Student: The target is Toxin RelG, with this sequence: MKVYQVALERNAQKTLKKMDPQQARIIMAWIKKNLVGTDDPRRHGKGLVANHSGEWRYRIGDYRLIADIQDETITILILEIGHRRDIYK

The starting minibinder has this sequence: QPLEEYKAIYMEDGLLVLEEPPAGASEEVLRKADRAFELALDIFLASDDDDDDDDLTERLAQAYEYAFSQQ

The predicted pose of the binder on its target:
Amino acid sequence: MKVYQVALERNAQKTLKKMDPQQARIIMAWIKKNLVGTDDPRRHGKGLVANHSGEWRYRIGDYRLIADIQDETITILILEIGHRRDIYK
Amino acid sequence: QPLEEYKAIYMEDGLLVLEEPPAGASEEVLRKADRAFELALDIFLASDDDDDDDDLTERLAQAYEYAFSQQ
Repeated sequence: MKVYQVALERNAQKTLKKMDPQQARIIMAWIKKNLVGTDDPRRHGKGLVANHSGEWRYRIGDYRLIADIQDETITILILEIGHRRDIYK
Repeated sequence: QPLEEYKAIYMEDGLLVLEEPPAGASEEVLRKADRAFELALDIFLASDDDDDDDDLTERLAQAYEYAFSQQ
């Protein structure tokens, strides 16, 4: 039985520091509740199939997380965080 | 101490890592772990983009120590 850890890449870190702090706390609380220590990193969200990247998308209100779920290292790597209008550009 | 190795939030190789508390932790340990997470998040969100990862790592470690010194 494997439980996943979560890591945020530099771009996701920068986005969190630039947004409203209360929104950043909501996003981080969601990640802690739903992703940290999960044995099913794909229980939430939806796979992104269009470019064969294997990326996963989580939805938190009007925000989206783009993740690389790395089964070999048992890690959910958050690549990007953005408002739904911004992250689809 | 069951949380000596637990850091809540820490920097590793340019990544911000979120760690789950040890399995079977008591309610007191979980409460302290939650406090450590909130303090570390405050430190992280207030940090400058130009800050050295080692400097941020030290400040996050201080938040952990503070959270576990509170009663």

Tutor: All structures and binding changes here are computed predictions, unconfirmed by measurement.

Student: How do L15K and D49Q together alter the way the binder recognises the target?

Tutor: Predicted recognition is essentially unchanged. On the binder's second strand, L15 rests against target A7, E9 and L77, and lysine keeps the A7 and L77 contacts, plausibly through its long hydrocarbon stem. In a binder loop, Q49 trades the salt bridge to target K17 for a hydrogen bond to the target's K14 backbone and packing against K14 and K17. The starting design remains the parent sequence, the best so far, against which the next mutant is judged.

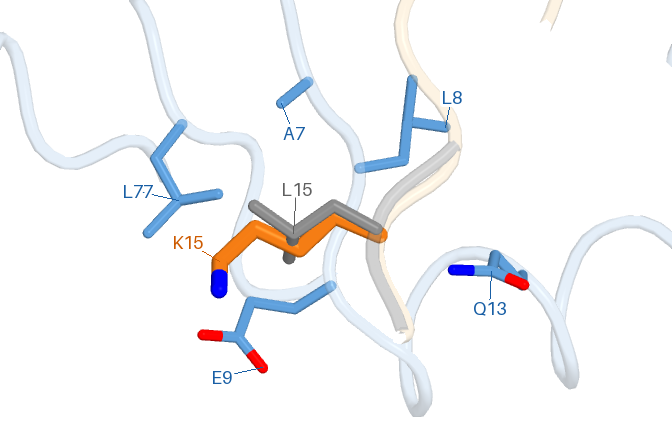
L15K is shown with the old side chain in gray, the new one in orange, and target A7, L8, E9, Q13 and L77 in blue. These views use one predicted model apiece and draw its polar contacts as dashes; the text goes by what most predictions agree on, which may be fewer bonds.

Student: Is the mutant with E20P and L41T a better binder than the parent sequence?

Tutor: Yes, it is predicted to be better, and both substitutions are carried forward. Binder loop residue E20 touches only target G37, whereas proline also reaches Q5 and V36. On the binder's first helix, T41 keeps leucine's contact with target M28 but lets go of R25. Binder L18 also gains packing against target V6 and L8. Proline's rigid, nonpolar ring may help seat the neighbouring strand, but neither substitution can take the credit alone.

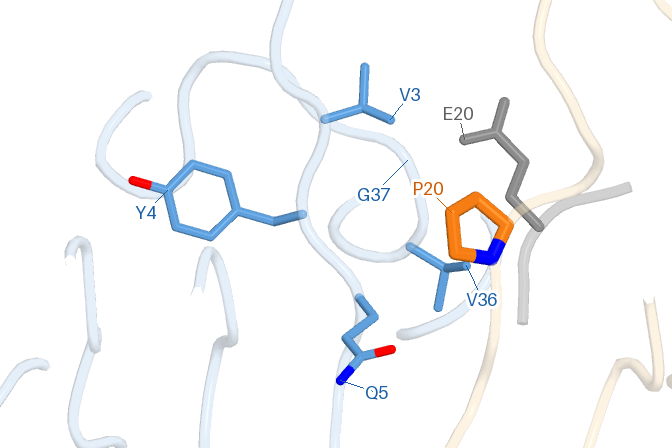
E20P is shown with target V3, Y4, Q5, V36 and G37.

Student: What does D42H do to the binder's affinity for the target?

Tutor: Nothing meaningful; predicted affinity holds steady. D42, on the binder's first helix, forms a salt bridge with target R25, while histidine only grazes that arginine. The bridge seems to add little, as is common for charge pairs exposed to water. The parent sequence stays.

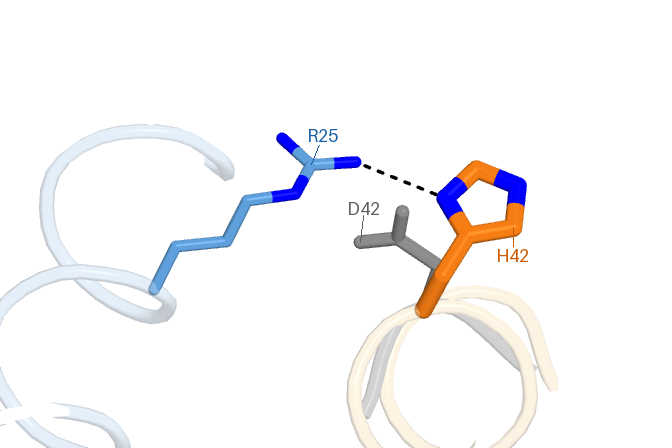
D42H is shown beside target R25.

Student: Does the mutant with L18M and D34E lose affinity?

Tutor: No, computed affinity is preserved, and neither substitution is adopted. Methionine keeps the binder strand's backbone hydrogen bond to target V6 and still nestles against V6, L8 and M28, exchanging V36 for I31. On the binder's first helix, E34 retains the salt bridge to target K32. Both preserve the local chemistry, one nonpolar and the other acidic, which probably explains the tie.

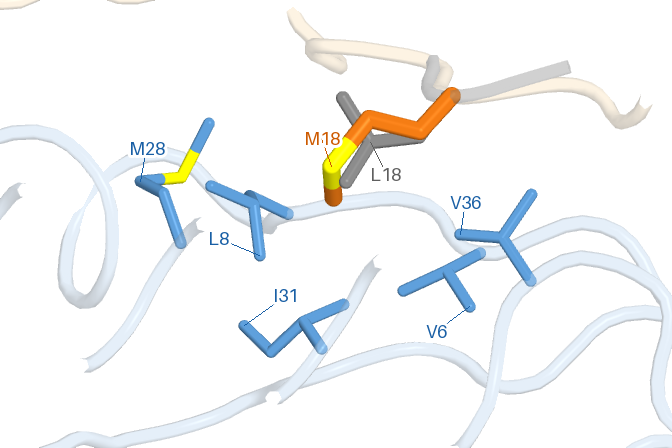
L18M is shown among target V6, L8, M28, I31 and V36.

Student: What's the likely effect of D42S?

Tutor: No real change in binding is predicted. Serine is short and neutral, so the binder loses its salt bridge and hardly reaches target R25. As with histidine, this suggests the charge pair is dispensable. The parent sequence keeps D42.

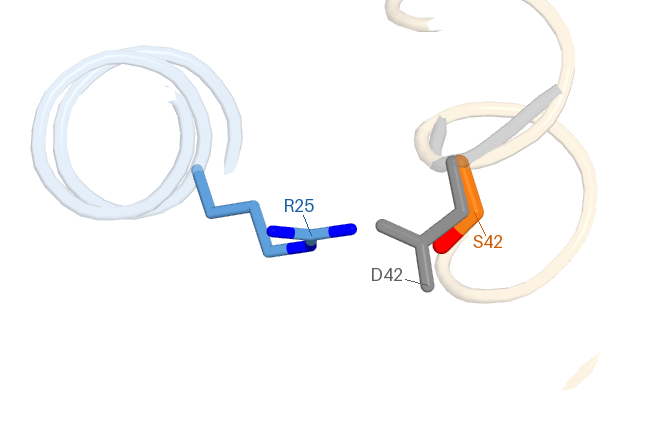
D42S is shown beside target R25.

Student: How do G14K and L18Y alter recognition of the target?

Tutor: Predicted recognition worsens, so both are left behind. In a binder loop, K14 keeps the backbone hydrogen bond to target Q13 and adds contact with R10, bringing positive charges close together. Binder Y18 still pairs with the backbone of target V6, but its side chain leaves V6 and L8 and lies against M28, I31 and V36. Charge repulsion or a poorly fitting ring could be responsible; this mutant cannot separate them.

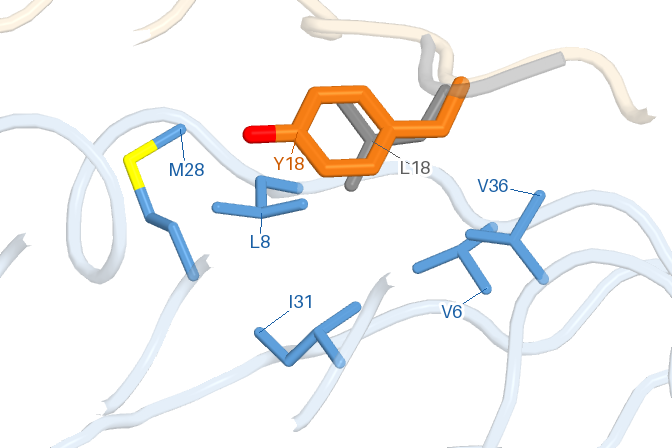
L18Y is shown among target V6, L8, M28, I31 and V36.

Student: Is the A36G version a better binder than the parent sequence?

Tutor: Yes, it is modelled as the better binder, and A36G joins the parent sequence. This position lies in the binder's first helix, and neither alanine nor glycine makes lasting contact with the target. The contacts do not explain the gain, and since glycine usually destabilises helices, it makes a poor general rule.

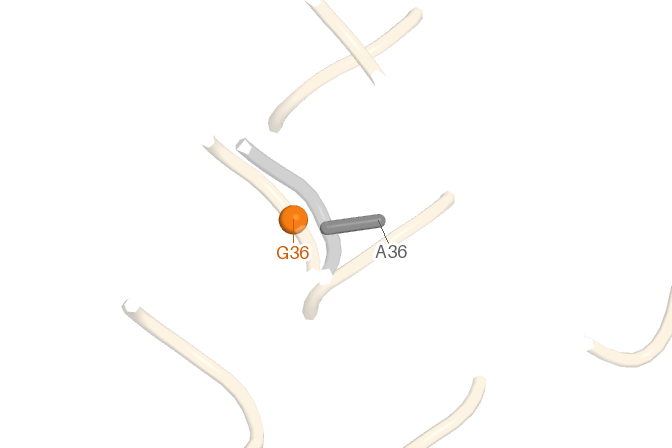
A36G is shown with no target residue close enough to draw.

Student: What does D42S do to affinity in this new parent sequence?

Tutor: Predicted affinity again holds steady. The salt bridge to target R25 gives way to a glancing contact, so it appears just as dispensable with glycine at binder position 36. The substitution is not kept.

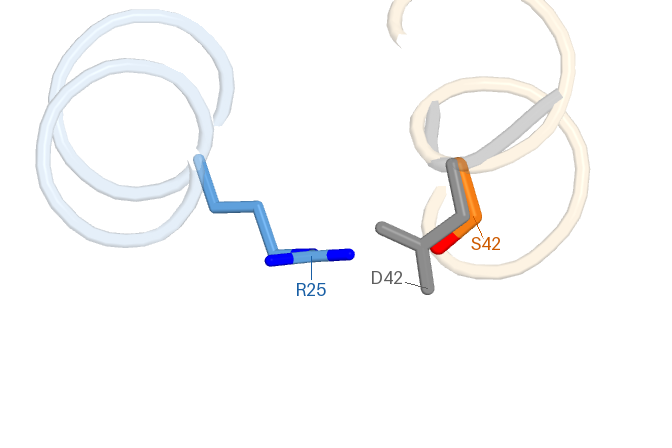
D42S is shown with target R25.

Student: Does the A8G mutant lose affinity for the target?

Tutor: No, it is predicted to gain affinity, and it becomes the parent sequence. Binder position 8 sits in a loop and has no persistent target contact before or after. Glycine allows backbone angles that alanine disfavours, which might help the loop settle, but the contacts themselves offer no explanation.

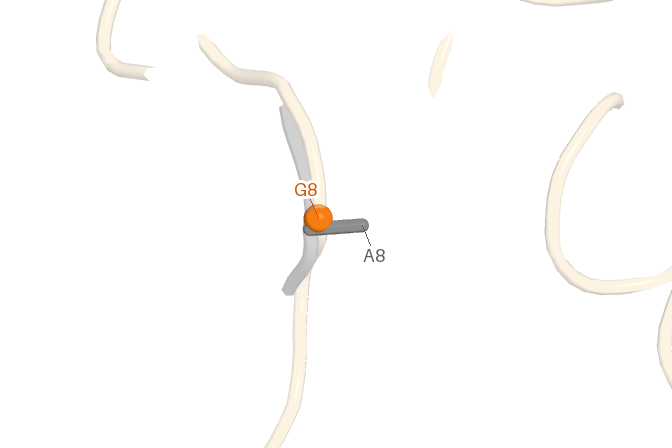
A8G is shown with no target residue near enough to appear.

Student: What's the likely effect of L45D?

Tutor: A large loss in binding is predicted, so the parent sequence keeps L45. This leucine, on the binder's first helix, sits against target L16 and A24. Aspartate abandons both for a salt bridge with target R25. The surrounding interface shifts too: binder T41 loses target M28, binder F44 moves from target Q13 and L16 to A24 and R25, and binder P20 picks up target Y4. The likely lesson is that a charge suits this nonpolar patch badly, and a new salt bridge cannot repay the lost packing.

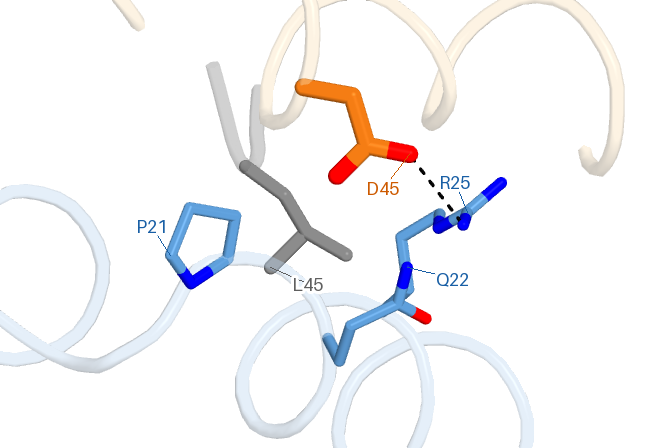
L45D is shown with target P21, Q22 and R25, the old binder laid onto the new pose.

Student: How do D48W and D49Y alter the way the binder recognises the target?

Tutor: Modelled recognition is about the same. Both sit in a binder loop. Position 48 only brushes target K17 as either aspartate or tryptophan, while Y49 gives up the K17 salt bridge and finds no stable partner. The large rings apparently have little to settle against, and this bridge also looks expendable. Neither substitution is retained.

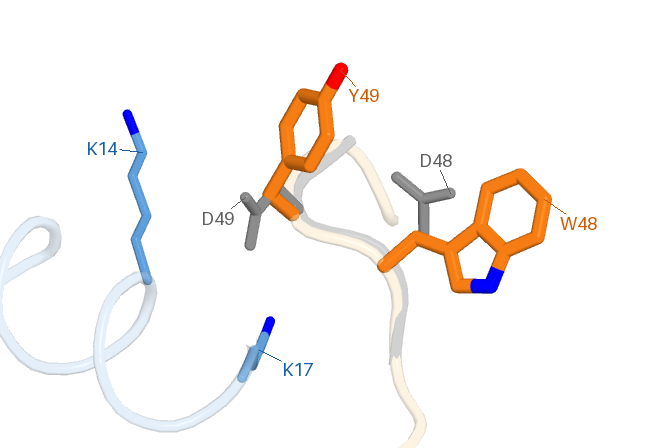
D49Y and D48W are shown with target K14 and K17.

Student: Is the mutant with E19T and F44I a better binder than the parent sequence?

Tutor: No, they are predicted to be on par, and the parent sequence stands. Binder loop position 19 only skims target Q5 and V36 either way. On the binder's first helix, F44 lies against target Q13, L16 and K17, whereas the smaller isoleucine makes only faint contact with K17 and M28. Binder D49 gains contact with target K14. That might compensate, but the contacts do not clearly explain why losing the ring is tolerated.

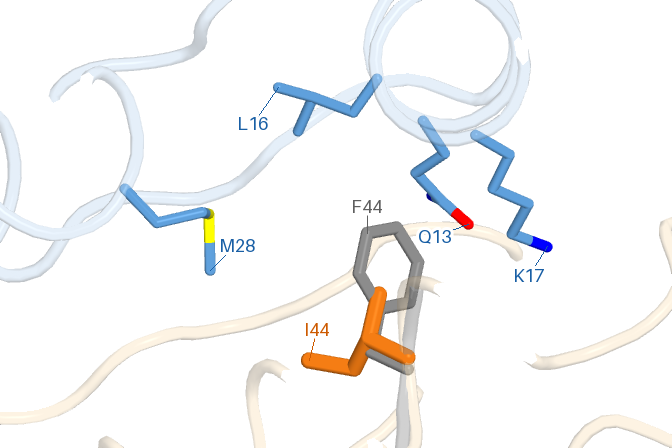
F44I is shown with target Q13, L16, K17 and M28.

Student: What do D42F and F44I together do to affinity?

Tutor: Nothing meaningful in the prediction, so neither is carried forward. Binder F42 loses the salt bridge to target R25 without finding another contact, and binder I44 again scarcely reaches target K17 and M28. With F44I tolerated alongside different partners, the aromatic ring at position 44 seems less important than its contacts suggest.

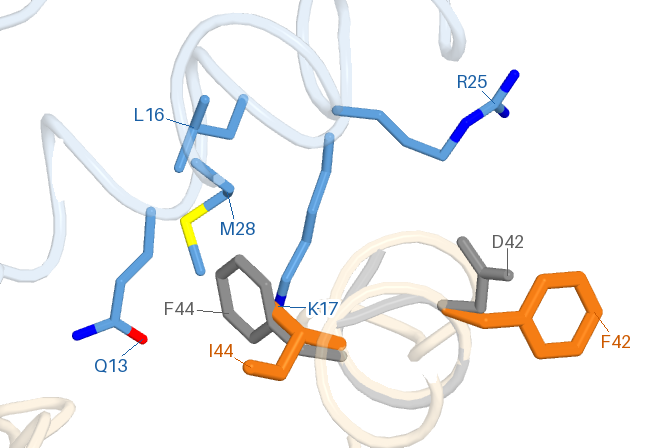
F44I and D42F are shown with target Q13, L16, K17, R25 and M28.

Student: Does the L18R mutant lose affinity?

Tutor: Yes, predicted affinity falls sharply, and L18 stays. The binder's leucine fills a nonpolar patch formed by target V6, L8, M28 and V36. Arginine keeps the backbone hydrogen bond and the V6 and V36 contacts, but loses L8 and M28. Binder D34 gains some packing against target K32, evidently too little to compensate. A charged group is probably costly in this patch, even with the strand pairing intact.

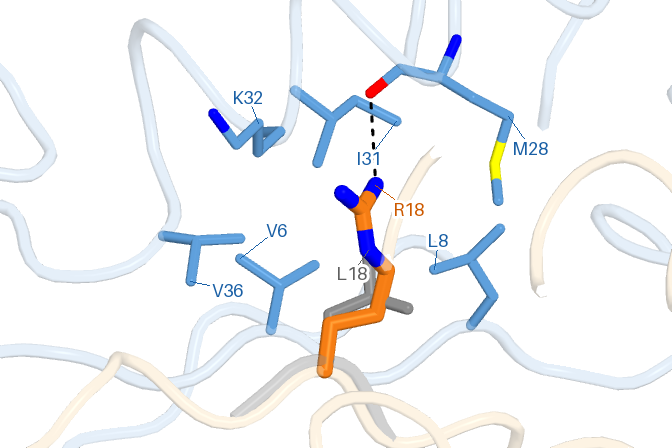
L18R is shown among target V6, L8, M28, I31, K32 and V36.

Student: What's the likely effect of T57H?

Tutor: No real change in binding is expected. Position 57, on the binder's second helix, has no sustained target contact with either side chain, which fits that result. Binder L16 picks up packing against target L8 without evident benefit, and the parent sequence is unchanged.

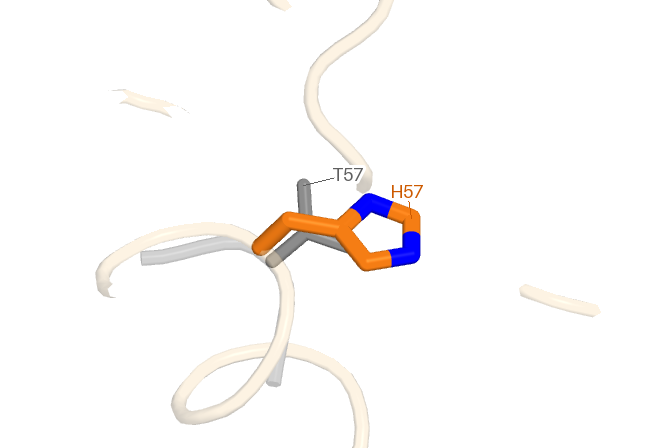
T57H is shown with no target residue close enough to draw.

Student: How does T41V alter recognition?

Tutor: Predicted recognition is unchanged, so T41 remains. Valine has nearly threonine's shape, with a methyl replacing the hydroxyl, and both lean on target M28 from the binder's first helix. Binder D34 also adds packing against target K32. The tie suggests that the hydroxyl has no special role.

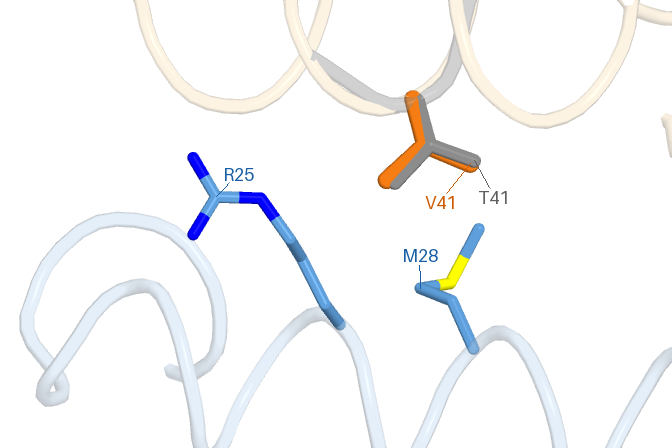
T41V is shown with target R25 and M28.

Student: Is the L16K version a better binder than the parent sequence?

Tutor: No, it is predicted to be poorer and is set aside. Binder L16, on the second strand, pairs backbone to backbone with target L8 and rests against Q13. Lysine keeps both interactions and adds packing against L8, while binder F44 gains target M28. Lost contacts therefore cannot explain the decline. One possibility is the cost of drawing a charge out of water beside the target's nonpolar L8.

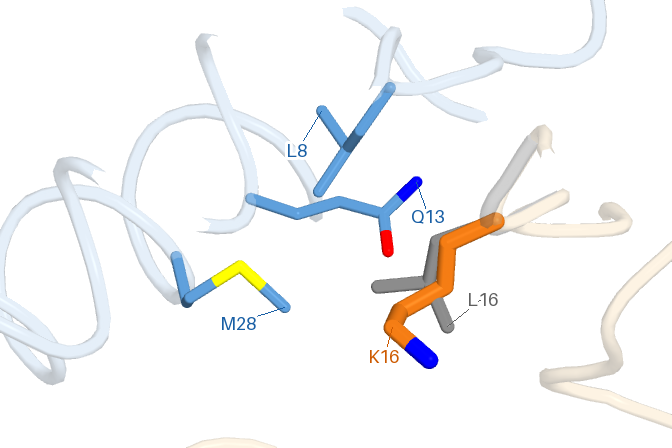
L16K is shown with target L8, Q13 and M28.

Student: What do L16F and L18R together do to affinity?

Tutor: They lower predicted affinity greatly, and neither is kept. Binder F16 holds its backbone pairing and extends its packing from target Q13 to L8 and M28. Binder R18 also stays paired, but its side chain loses target V6, L8 and M28, retaining only V36. Since L18R alone is so damaging, it is the probable cause. Phenylalanine does not rescue it, and its own effect remains unknown.

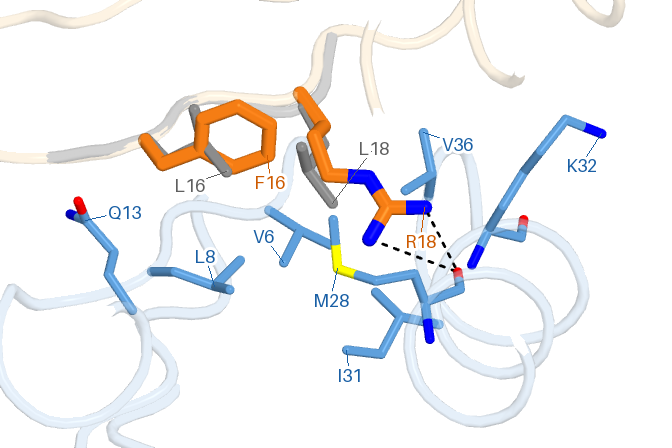
L18R and L16F are shown with target V6, L8, Q13, M28, I31, K32 and V36.

Student: Does the mutant with L18I and S47A lose affinity?

Tutor: No, modelled affinity is preserved, and the parent sequence stays. Binder I18 keeps the backbone hydrogen bond to target V6 but packs only against V36, while binder L16 gains target L8. In a binder loop, A47 lacks the hydroxyl and loses serine's hydrogen bond to target K17. Isoleucine sheds much the same contacts as arginine, which suggests that arginine's penalty owes more to its charge or length than to lost packing alone.

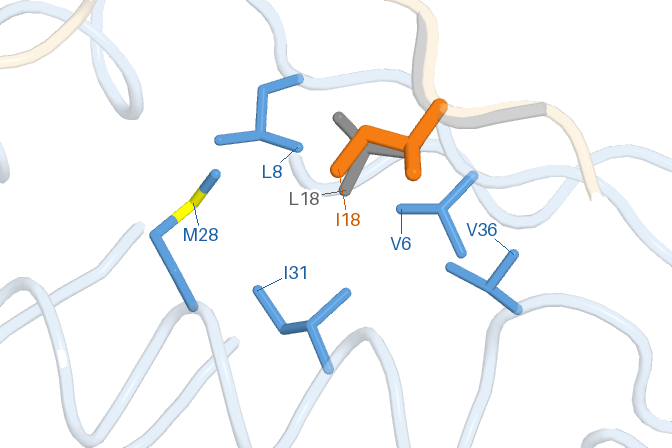
L18I is shown among target V6, L8, M28, I31 and V36.

Student: Which design comes out best overall?

Tutor: The one carrying A8G, E20P, A36G and L41T. It is predicted to bind far better than the starting design, and its interface is modelled with confidence. Its sequence is: QPLEEYKGIYMEDGLLVLEPPPAGASEEVLRKADRGFELATDIFLASDDDDDDDDLTERLAQAYEYAFSQQ

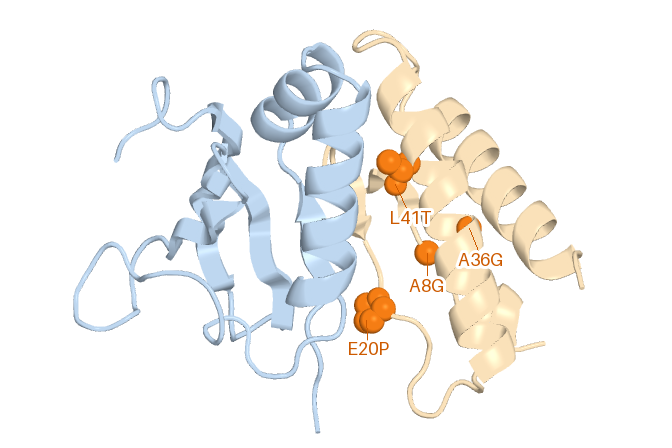
The final complex is shown with the target in pale blue, the binder in pale orange, and the side chains that differ from the start as orange spheres.

Student: What does this target want from a binder?

Tutor: The predictions favor a strand that pairs with the target's backbone at V6 and L8, alongside a helix covering the nonpolar surface around target L16, A24 and M28. Binder positions 18 and 45 stand out. Position 18 suits a medium-sized nonpolar side chain: leucine, with methionine and isoleucine tolerated in the pairs tried. Leucine is favored over aspartate at 45 and over lysine at 16. Avoid charge at these three positions, and be wary of combining G14K with L18Y.

The predictions also favor binder P20, against target Q5, V36 and G37, together with threonine or valine at 41. Glycines at binder positions 8 and 36 help for reasons the contacts leave open. Binder F37 lies against target M28 and K32, and binder D34 and D53 pair with target K32 and R10, though no mutant tests removing those interactions. Binder positions 15, 42, 44 and 47 to 49 accept the substitutions tried, and the salt bridges to target R25 and K17 appear optional, so avoid giving up nonpolar packing to gain such a charge pair.